Scientist: The target is CopC, a copper resistance protein from an unclassified Alteromonas, possibly just one domain of it. Where does our nanobody sit?

Colleague: On a patch of beta strands and neighboring loops that includes the target's C-terminus. None of these binders has been made or tested; the structures and binding effects are all predictions.

Scientist: The target sequence is: MAIVAGFSQQVLAHVSVTDTTPEDNAMLMASPENVSLTFSKASRVAKLTMKNSQGEKLETDFSPTKEAVVNFTLPISKLNPDTYTVDVTFFGEDGHKMKHSFSFMVH

The starting nanobody is: QVQLQESGGGLVQPGGSLRLSCAASGRTDGVLVVSWFRQAPGKEREFVAVAVRSDGKTFYADSVQGRFTVSRDDAKNTVYLQMNSLKPEDTAVYYCAIFDRIGPHRIKAYWGQGTQVTVSS

Predicted complex (target, then binder):
Amino acid sequence: MAIVAGFSQQVLAHVSVTDTTPEDNAMLMASPENVSLTFSKASRVAKLTMKNSQGEKLETDFSPTKEAVVNFTLPISKLNPDTYTVDVTFFGEDGHKMKHSFSFMVH
Amino acid sequence: QVQLQESGGGLVQPGGSLRLSCAASGRTDGVLVVSWFRQAPGKEREFVAVAVRSDGKTFYADSVQGRFTVSRDDAKNTVYLQMNSLKPEDTAVYYCAIFDRIGPHRIKAYWGQGTQVTVSS
Repeated sequence: MAIVAGFSQQVLAHVSVTDTTPEDNAMLMASPENVSLTFSKASRVAKLTMKNSQGEKLETDFSPTKEAVVNFTLPISKLNPDTYTVDVTFFGEDGHKMKHSFSFMVH
Repeated sequence: QVQLQESGGGLVQPGGSLRLSCAASGRTDGVLVVSWFRQAPGKEREFVAVAVRSDGKTFYADSVQGRFTVSRDDAKNTVYLQMNSLKPEDTAVYYCAIFDRIGPHRIKAYWGQGTQVTVSS
């Protein structure tokens, strides 16, 4: 019986954000109705925070997703003219925690 | 770090003109846009005009379109707001703002102290 020394190569299932609305660094002339992210693979969104230029967190109706999604959209209330940063924590199917940030300007 | 100083405000009759200046000092390498806002007593701050640094495009609020013009003097690091055909409704404190990229996915707003414009007979 031959002993075969095999190496199983673990495939790291990296999920990335492939698109956001607003786009990172976008200049908007009006408050967006929502923020959204598109993932390279279905992901569970665990946390989303939005802060203004003074670092104050905005109130949102965010809830963690029940299932993995490729597209995540959060309706938001009218934003005053300012800069905003969105920080998102999400998990791939393998349970790996990942983070993404994007910023935009509202005029 | 960017510091802004507005000037050029004052009292003017309806139909008159004023030119506001916004002088920037400090590092301007990451500046994305330069904007003008205004705030009347008891009202929220509102957008007036913006100049995009990368391509020079300008945008205006509907209420000032055709009457106000934003321009730049890059040698002086100064942005101007030419205000023509002024109306009493234009009475406000005018602020310039710079939206500056300070890192990956980070934009910071810098605001001037404001300059008063009063349109009254």

Numbering runs sequentially along each chain, with no antibody scheme. For the first round, would Phe99Leu in the binder's CDR3 count as affinity maturation?

Colleague: No, it erodes predicted affinity. Phe99 rests against the target's Thr83, Met105 and His107, and with leucine the complex cannot be placed reliably. A broad ring probably spans those residues better than a smaller, branched side chain. The starting design remains the parent sequence, the best so far, on which each new mutation is made.

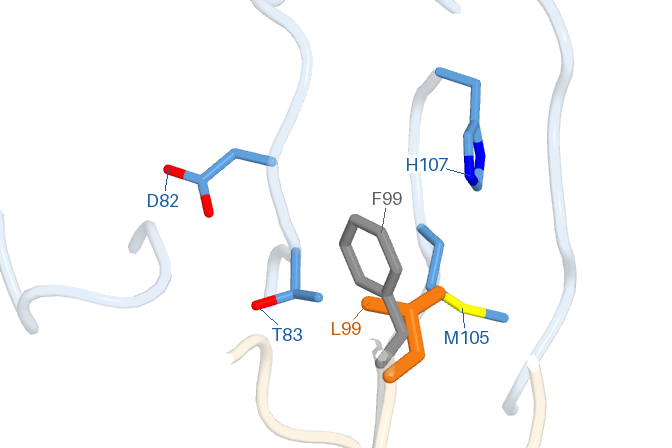
Phe99Leu, laid onto the earlier design's pose, near target Thr83, Met105 and His107, with the old side chain gray, the new one orange and target residues blue. Throughout, dashed lines are the polar contacts of just the one model drawn; the text follows the consensus of the predictions, so the two can differ.

Scientist: How is binding affected by Ala109Tyr, also in CDR3?

Colleague: Negatively, in the prediction. Alanine only grazes the target's Asp82 and Thr83, and tyrosine leaves the binding mode uncertain. There may be too little room for a large ring.

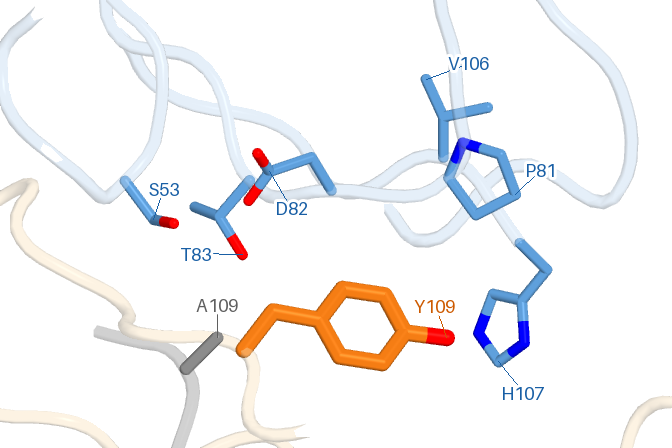
Ala109Tyr near target Ser53, Asp82 and Thr83.

Scientist: Does Ser35Asp in CDR1 reduce the binder's hold on the target?

Colleague: Yes, the predicted hold is reduced. Ser35 hydrogen-bonds to the target's His107, and no dependable arrangement emerges with aspartate. Although aspartate can pair with histidine, its charge may be costly among the hydrophobic binder residues surrounding this one.

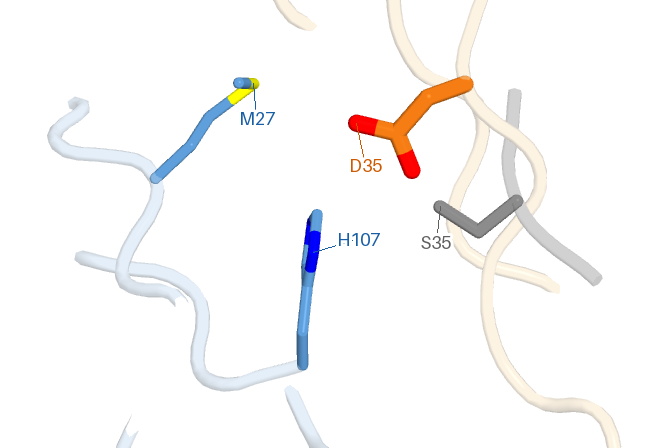
Ser35Asp with target Met27 and His107.

Scientist: What's your verdict on Ile107Thr in CDR3: a help, a hindrance or neither?

Colleague: A hindrance to modelled binding. The binder's Ile107 lies against the target's Asn25, Thr83, Ser103, Phe104 and Met105, and its backbone hydrogen-bonds to Thr83. The threonine variant has no trustworthy placement, perhaps because a shorter, more polar side chain fills that space poorly.

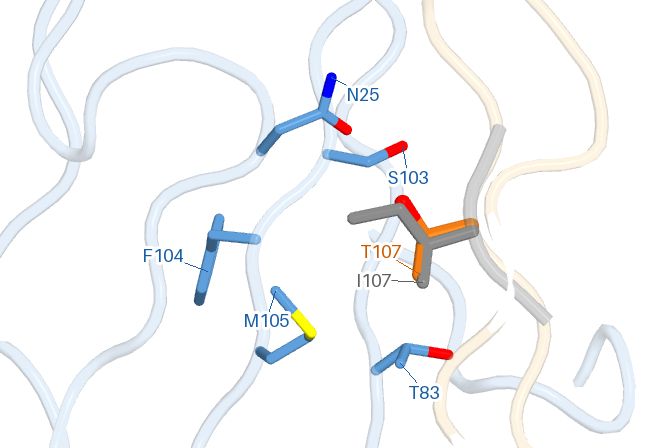
Ile107Thr among target Asn25, Thr83, Ser103, Phe104 and Met105.

Scientist: In which direction does His105Leu, in the same loop, push binding?

Colleague: Downward, by prediction. The binder's His105 hydrogen-bonds to the target's Asp24 and to the backbone of its Ser101, touches its Phe102, and makes a backbone hydrogen bond to its Ser103. Leucine's side chain cannot form hydrogen bonds, which may be why the docking becomes doubtful.

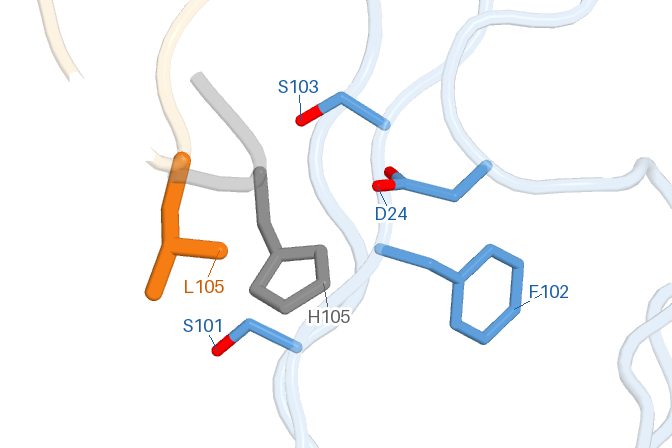
His105Leu, laid onto the earlier design's pose, near target Asp24, Ser101, Phe102 and Ser103.

Scientist: Does Val33Trp in CDR1 impair binding?

Colleague: Yes, predicted binding is impaired. Val33 makes a small hydrophobic contact with the target's Met27, whereas tryptophan yields no clear binding mode. Its double ring is probably too bulky here. The parent sequence is still the starting design.

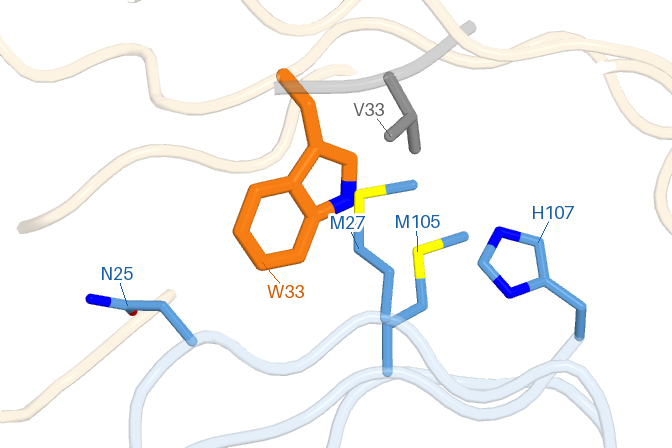
Val33Trp near target Met27, Met105 and His107.

Scientist: Would Ile107Leu be considered an affinity-maturing mutation?

Colleague: Yes, it raises predicted affinity greatly and becomes the parent sequence. Leucine keeps the side-chain contacts with the target's Thr83, Ser103 and Phe104 but gives up Asn25 and Met105. Elsewhere, the binder's Phe99 gains the target's Asp82, and its Val33 leaves the target's Met27. Those shifts hardly explain so large a gain. Leucine branches farther from the backbone than isoleucine, so my inference is that its shape lets the loop seat better.

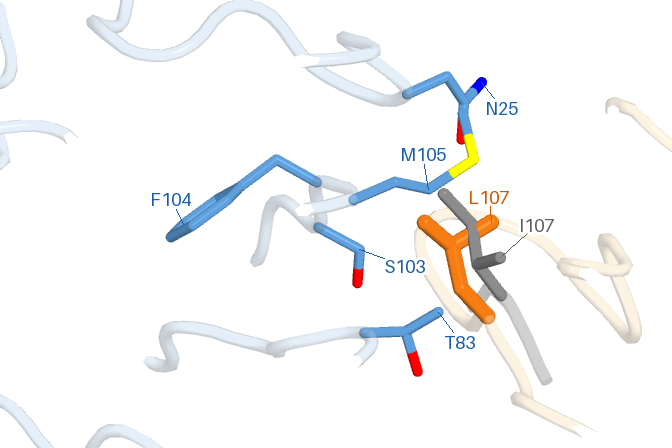
Ile107Leu among target Asn25, Thr83, Ser103, Phe104 and Met105.

Scientist: What does Phe59Asn in CDR2 do to binding?

Colleague: It harms predicted binding badly. Phe59 leans on the target's Met27, and with asparagine the complex has no reliable orientation. Methionine pairs well with aromatic rings, and a small polar amide is probably a poor substitute.

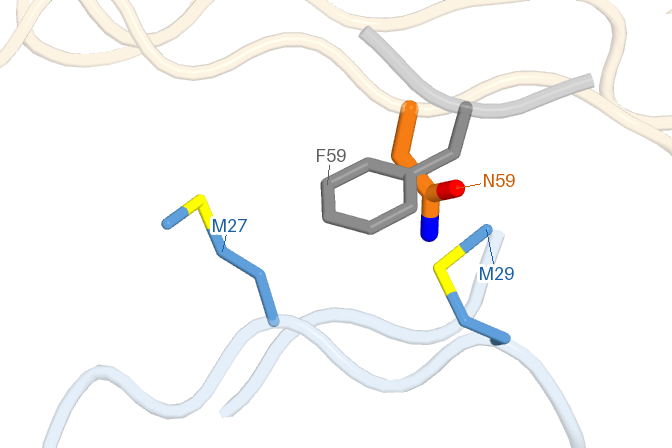
Phe59Asn beside target Met27 and Met29.

Scientist: Does Gly103Ala in CDR3 loosen the hold?

Colleague: No, the modelled hold becomes firmer, and the mutation joins the parent sequence. Neither glycine nor alanine makes lasting contact with the target, though the binder's Val33 now reaches the target's Met105. Alanine restricts the backbone more than glycine, so it may steady the loop.

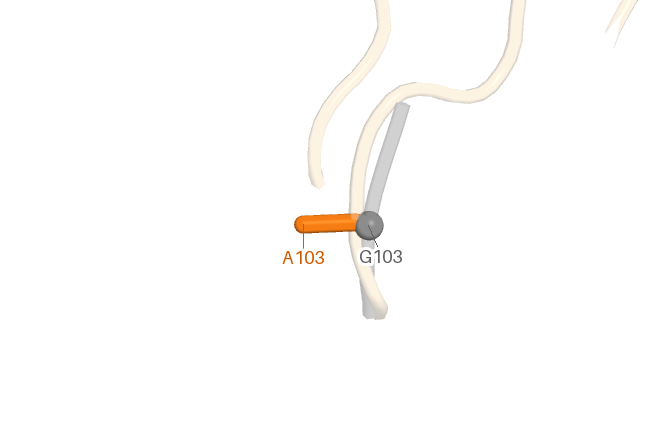
Gly103Ala, with no target residue close enough to be drawn.

Scientist: Is Leu32Asp in CDR1 a help, a hindrance or neither?

Colleague: A major hindrance, as predicted. Leu32 rests on the target's Met105, while aspartate holds on to nothing. The binder's Leu107 picks up that methionine and its Val33 regains the target's Met27, apparently without compensating. A carboxylate seems ill suited to this greasy surface.

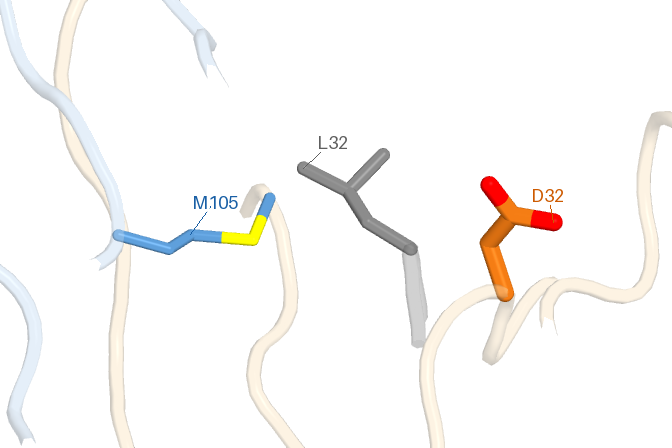
Leu32Asp beside target Met105.

Scientist: Which way does Ala109Leu push binding?

Colleague: Downward in the prediction, so the parent sequence keeps alanine. In that sequence, the backbone of Ala109 hydrogen-bonds to the target's Ser53. Leucine loses this bond and touches the target's Asp82, which the binder's Phe99 no longer reaches. The binder's Val33 moves from target Met105 to Met27, and a salt bridge from framework Glu44 to target Lys78 disappears. As with tyrosine, bulk may be the trouble.

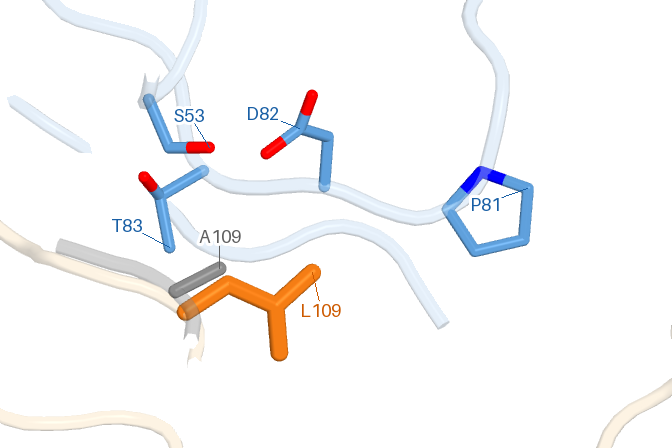
Ala109Leu near target Ser53, Pro81, Asp82 and Thr83.

Scientist: Is binding impaired by Leu107Val?

Colleague: Yes, severely, in the computed result. Leu107 lies against the target's Thr83, Ser103 and Phe104, with a backbone hydrogen bond to Thr83, and valine leaves the complex poorly defined. Valine is short and branches next to the backbone, like threonine, so being hydrophobic seems insufficient without the right reach and shape.

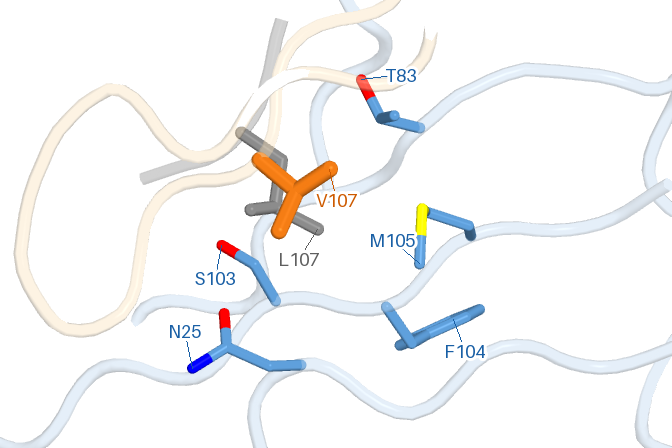
Leu107Val near target Thr83, Ser103 and Phe104.

Scientist: Does Arg53Trp in CDR2 mature affinity?

Colleague: No, predicted affinity stays about flat, and the mutation is not carried forward. Neither side chain engages the target consistently. A large hydrophobic ring presumably offers little without a surface to meet.

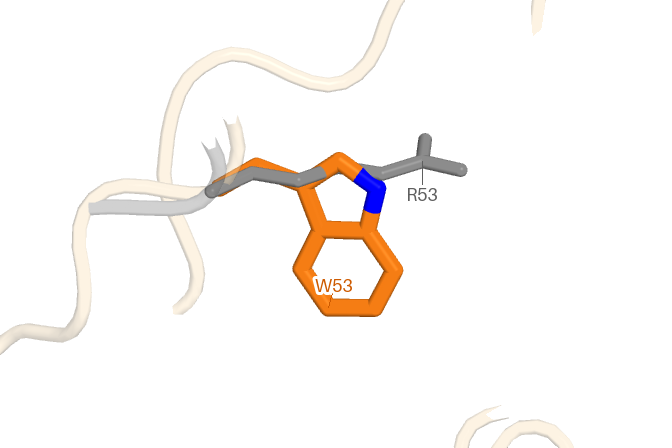
Arg53Trp, with no target residue close enough to be drawn.

Scientist: How does binding respond to Lys108Tyr in CDR3?

Colleague: Very negatively, by prediction. Lys108 hydrogen-bonds to the backbone of the target's Ser53, whereas tyrosine merely lies against that residue. A flexible chain ending in an amine is probably better at reaching a backbone carbonyl than a rigid ring is.

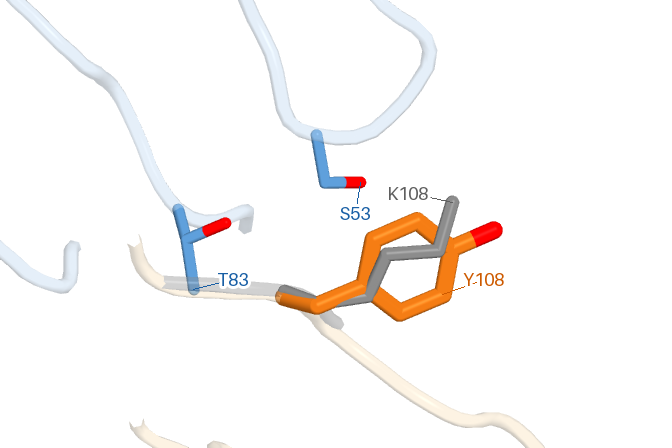
Lys108Tyr near target Ser53 and Thr83.

Scientist: Does Arg101Thr, also in CDR3, weaken the hold?

Colleague: Yes, the predicted hold is much reduced. The binder's Arg101 only brushes the target's Asn25, yet threonine leaves the placement uncertain. So faint a contact doesn't explain the loss; an effect on the loop itself is possible.

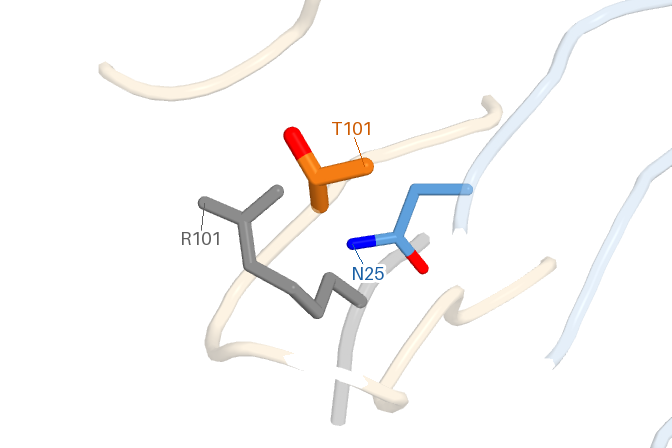
Arg101Thr beside target Asn25.

Scientist: And your verdict on Ala109Val?

Colleague: Neither help nor hindrance to predicted binding, so alanine stays. Valine trades the backbone bond to the target's Ser53 for contact with its Asp82. The other shifts seen with Ala109Leu recur, including the lost salt bridge, so they alone cannot explain that round's decline. Here the binder's Leu107 also gains the target's Met105. Valine may simply be small enough to fit.

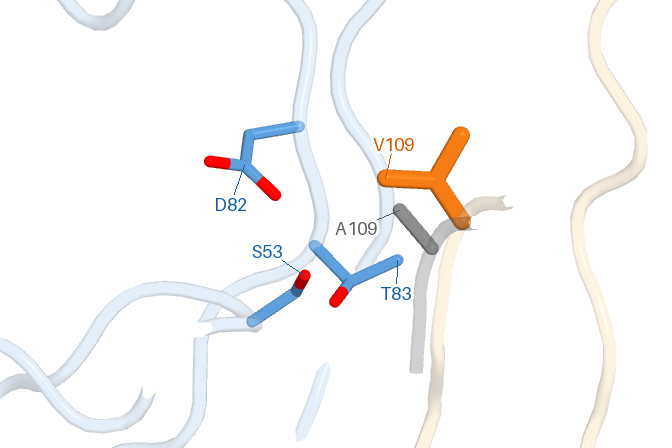
Ala109Val near target Ser53, Asp82 and Thr83.

Scientist: In which direction does Asp100Ser in CDR3 move binding?

Colleague: Upward, as modelled, and it enters the parent sequence. Neither residue has a persistent contact with the target, so the contacts offer no explanation. Removing the negative charge might favor a useful loop conformation, but that is conjecture.

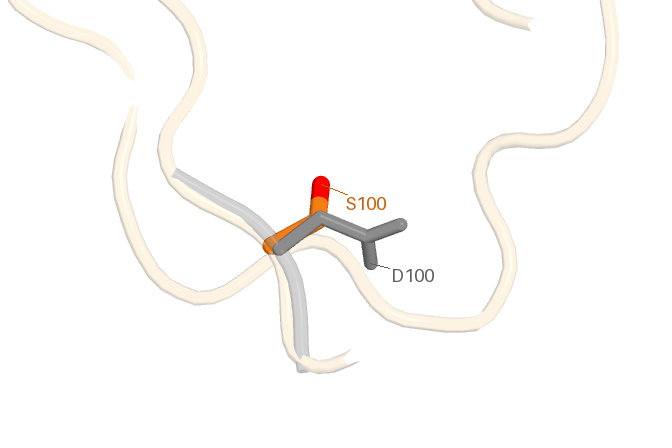
Asp100Ser, with no target residue close enough to be drawn.

Scientist: Does Phe99Leu impair binding in this parent sequence?

Colleague: Yes, predicted binding is strongly impaired. Phe99 now spans the target's Asp82, Thr83, Met105 and His107, and leucine again gives no dependable complex. The same direction in two backgrounds supports the idea that the ring matters.

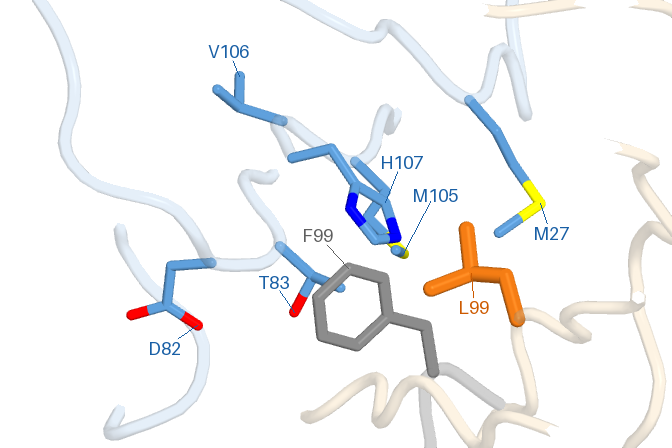
Phe99Leu near target Asp82, Thr83, Met105 and His107.

Scientist: Would Arg101Ile count as affinity-maturing?

Colleague: No, predicted affinity is about level, so arginine stays. Like arginine, isoleucine just skims the target's Asn25, which the binder's Leu107 now also touches. The positive charge therefore looks dispensable. Isoleucine may supply hydrocarbon bulk that threonine lacks, although the two were tried in slightly different parent sequences.

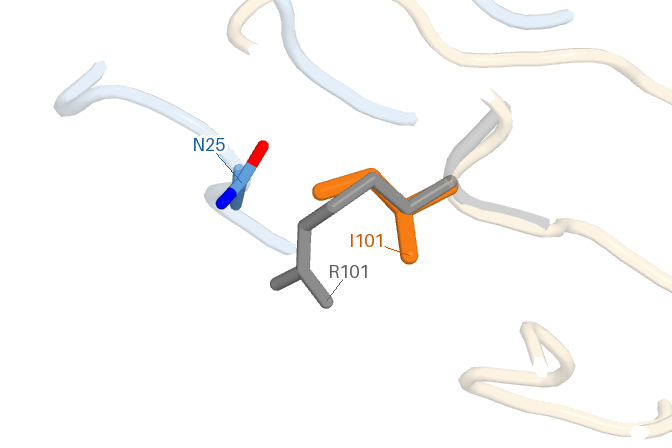
Arg101Ile beside target Asn25.

Scientist: Which design comes out best overall?

Colleague: The one carrying Asp100Ser/Gly103Ala/Ile107Leu, all in CDR3. It is predicted to bind far better than the start, with a confidently modelled interface.

Its sequence is: QVQLQESGGGLVQPGGSLRLSCAASGRTDGVLVVSWFRQAPGKEREFVAVAVRSDGKTFYADSVQGRFTVSRDDAKNTVYLQMNSLKPEDTAVYYCAIFSRIAPHRLKAYWGQGTQVTVSS

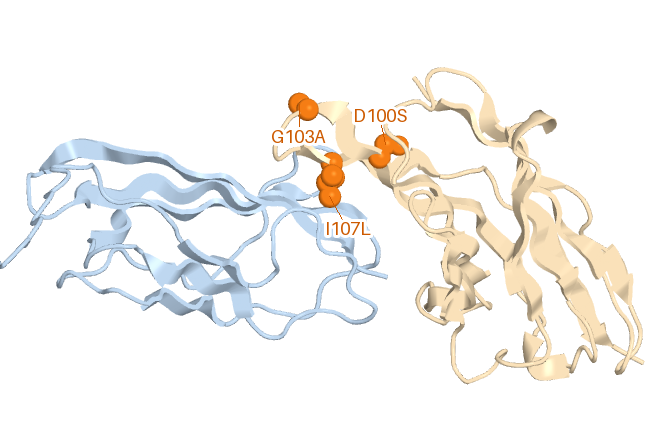
The whole final complex, with the target pale blue, the binder pale orange and the side chains at Asp100Ser/Gly103Ala/Ile107Leu as orange spheres.

Scientist: So what does this target want from a binder?

Colleague: The predictions favor well-fitted hydrophobic cover for the target's Met27, Met105 and His107 and the neighboring strand surface. On the binder, that means phenylalanine at 59 and 99, leucine at 32, a compact residue such as valine at 33, and leucine at 107, the source of the largest gain. The binder's Phe37, Phe47, Val50, Val52 and Trp111 extend the cover, though none was varied.

The predictions also favor keeping the binder's polar partners: Ser35 for target His107, His105 for target Asp24 and Ser101, and Lys108, which bonded to the target's Ser53 backbone when tested. Salt bridges from binder Glu44 to target Lys78 and from binder Arg106 to target Asp87 appear in the final model, but neither binder residue was mutated. Away from direct contact, CDR3 does better with serine at 100 and alanine at 103.

On the binder, the changes to avoid are aspartate at 32 or 35, a small polar residue at 59, leucine at 99 or 105, tyrosine at 108, threonine at 101, short side chains at 107, and bulk beyond valine at 33 or 109.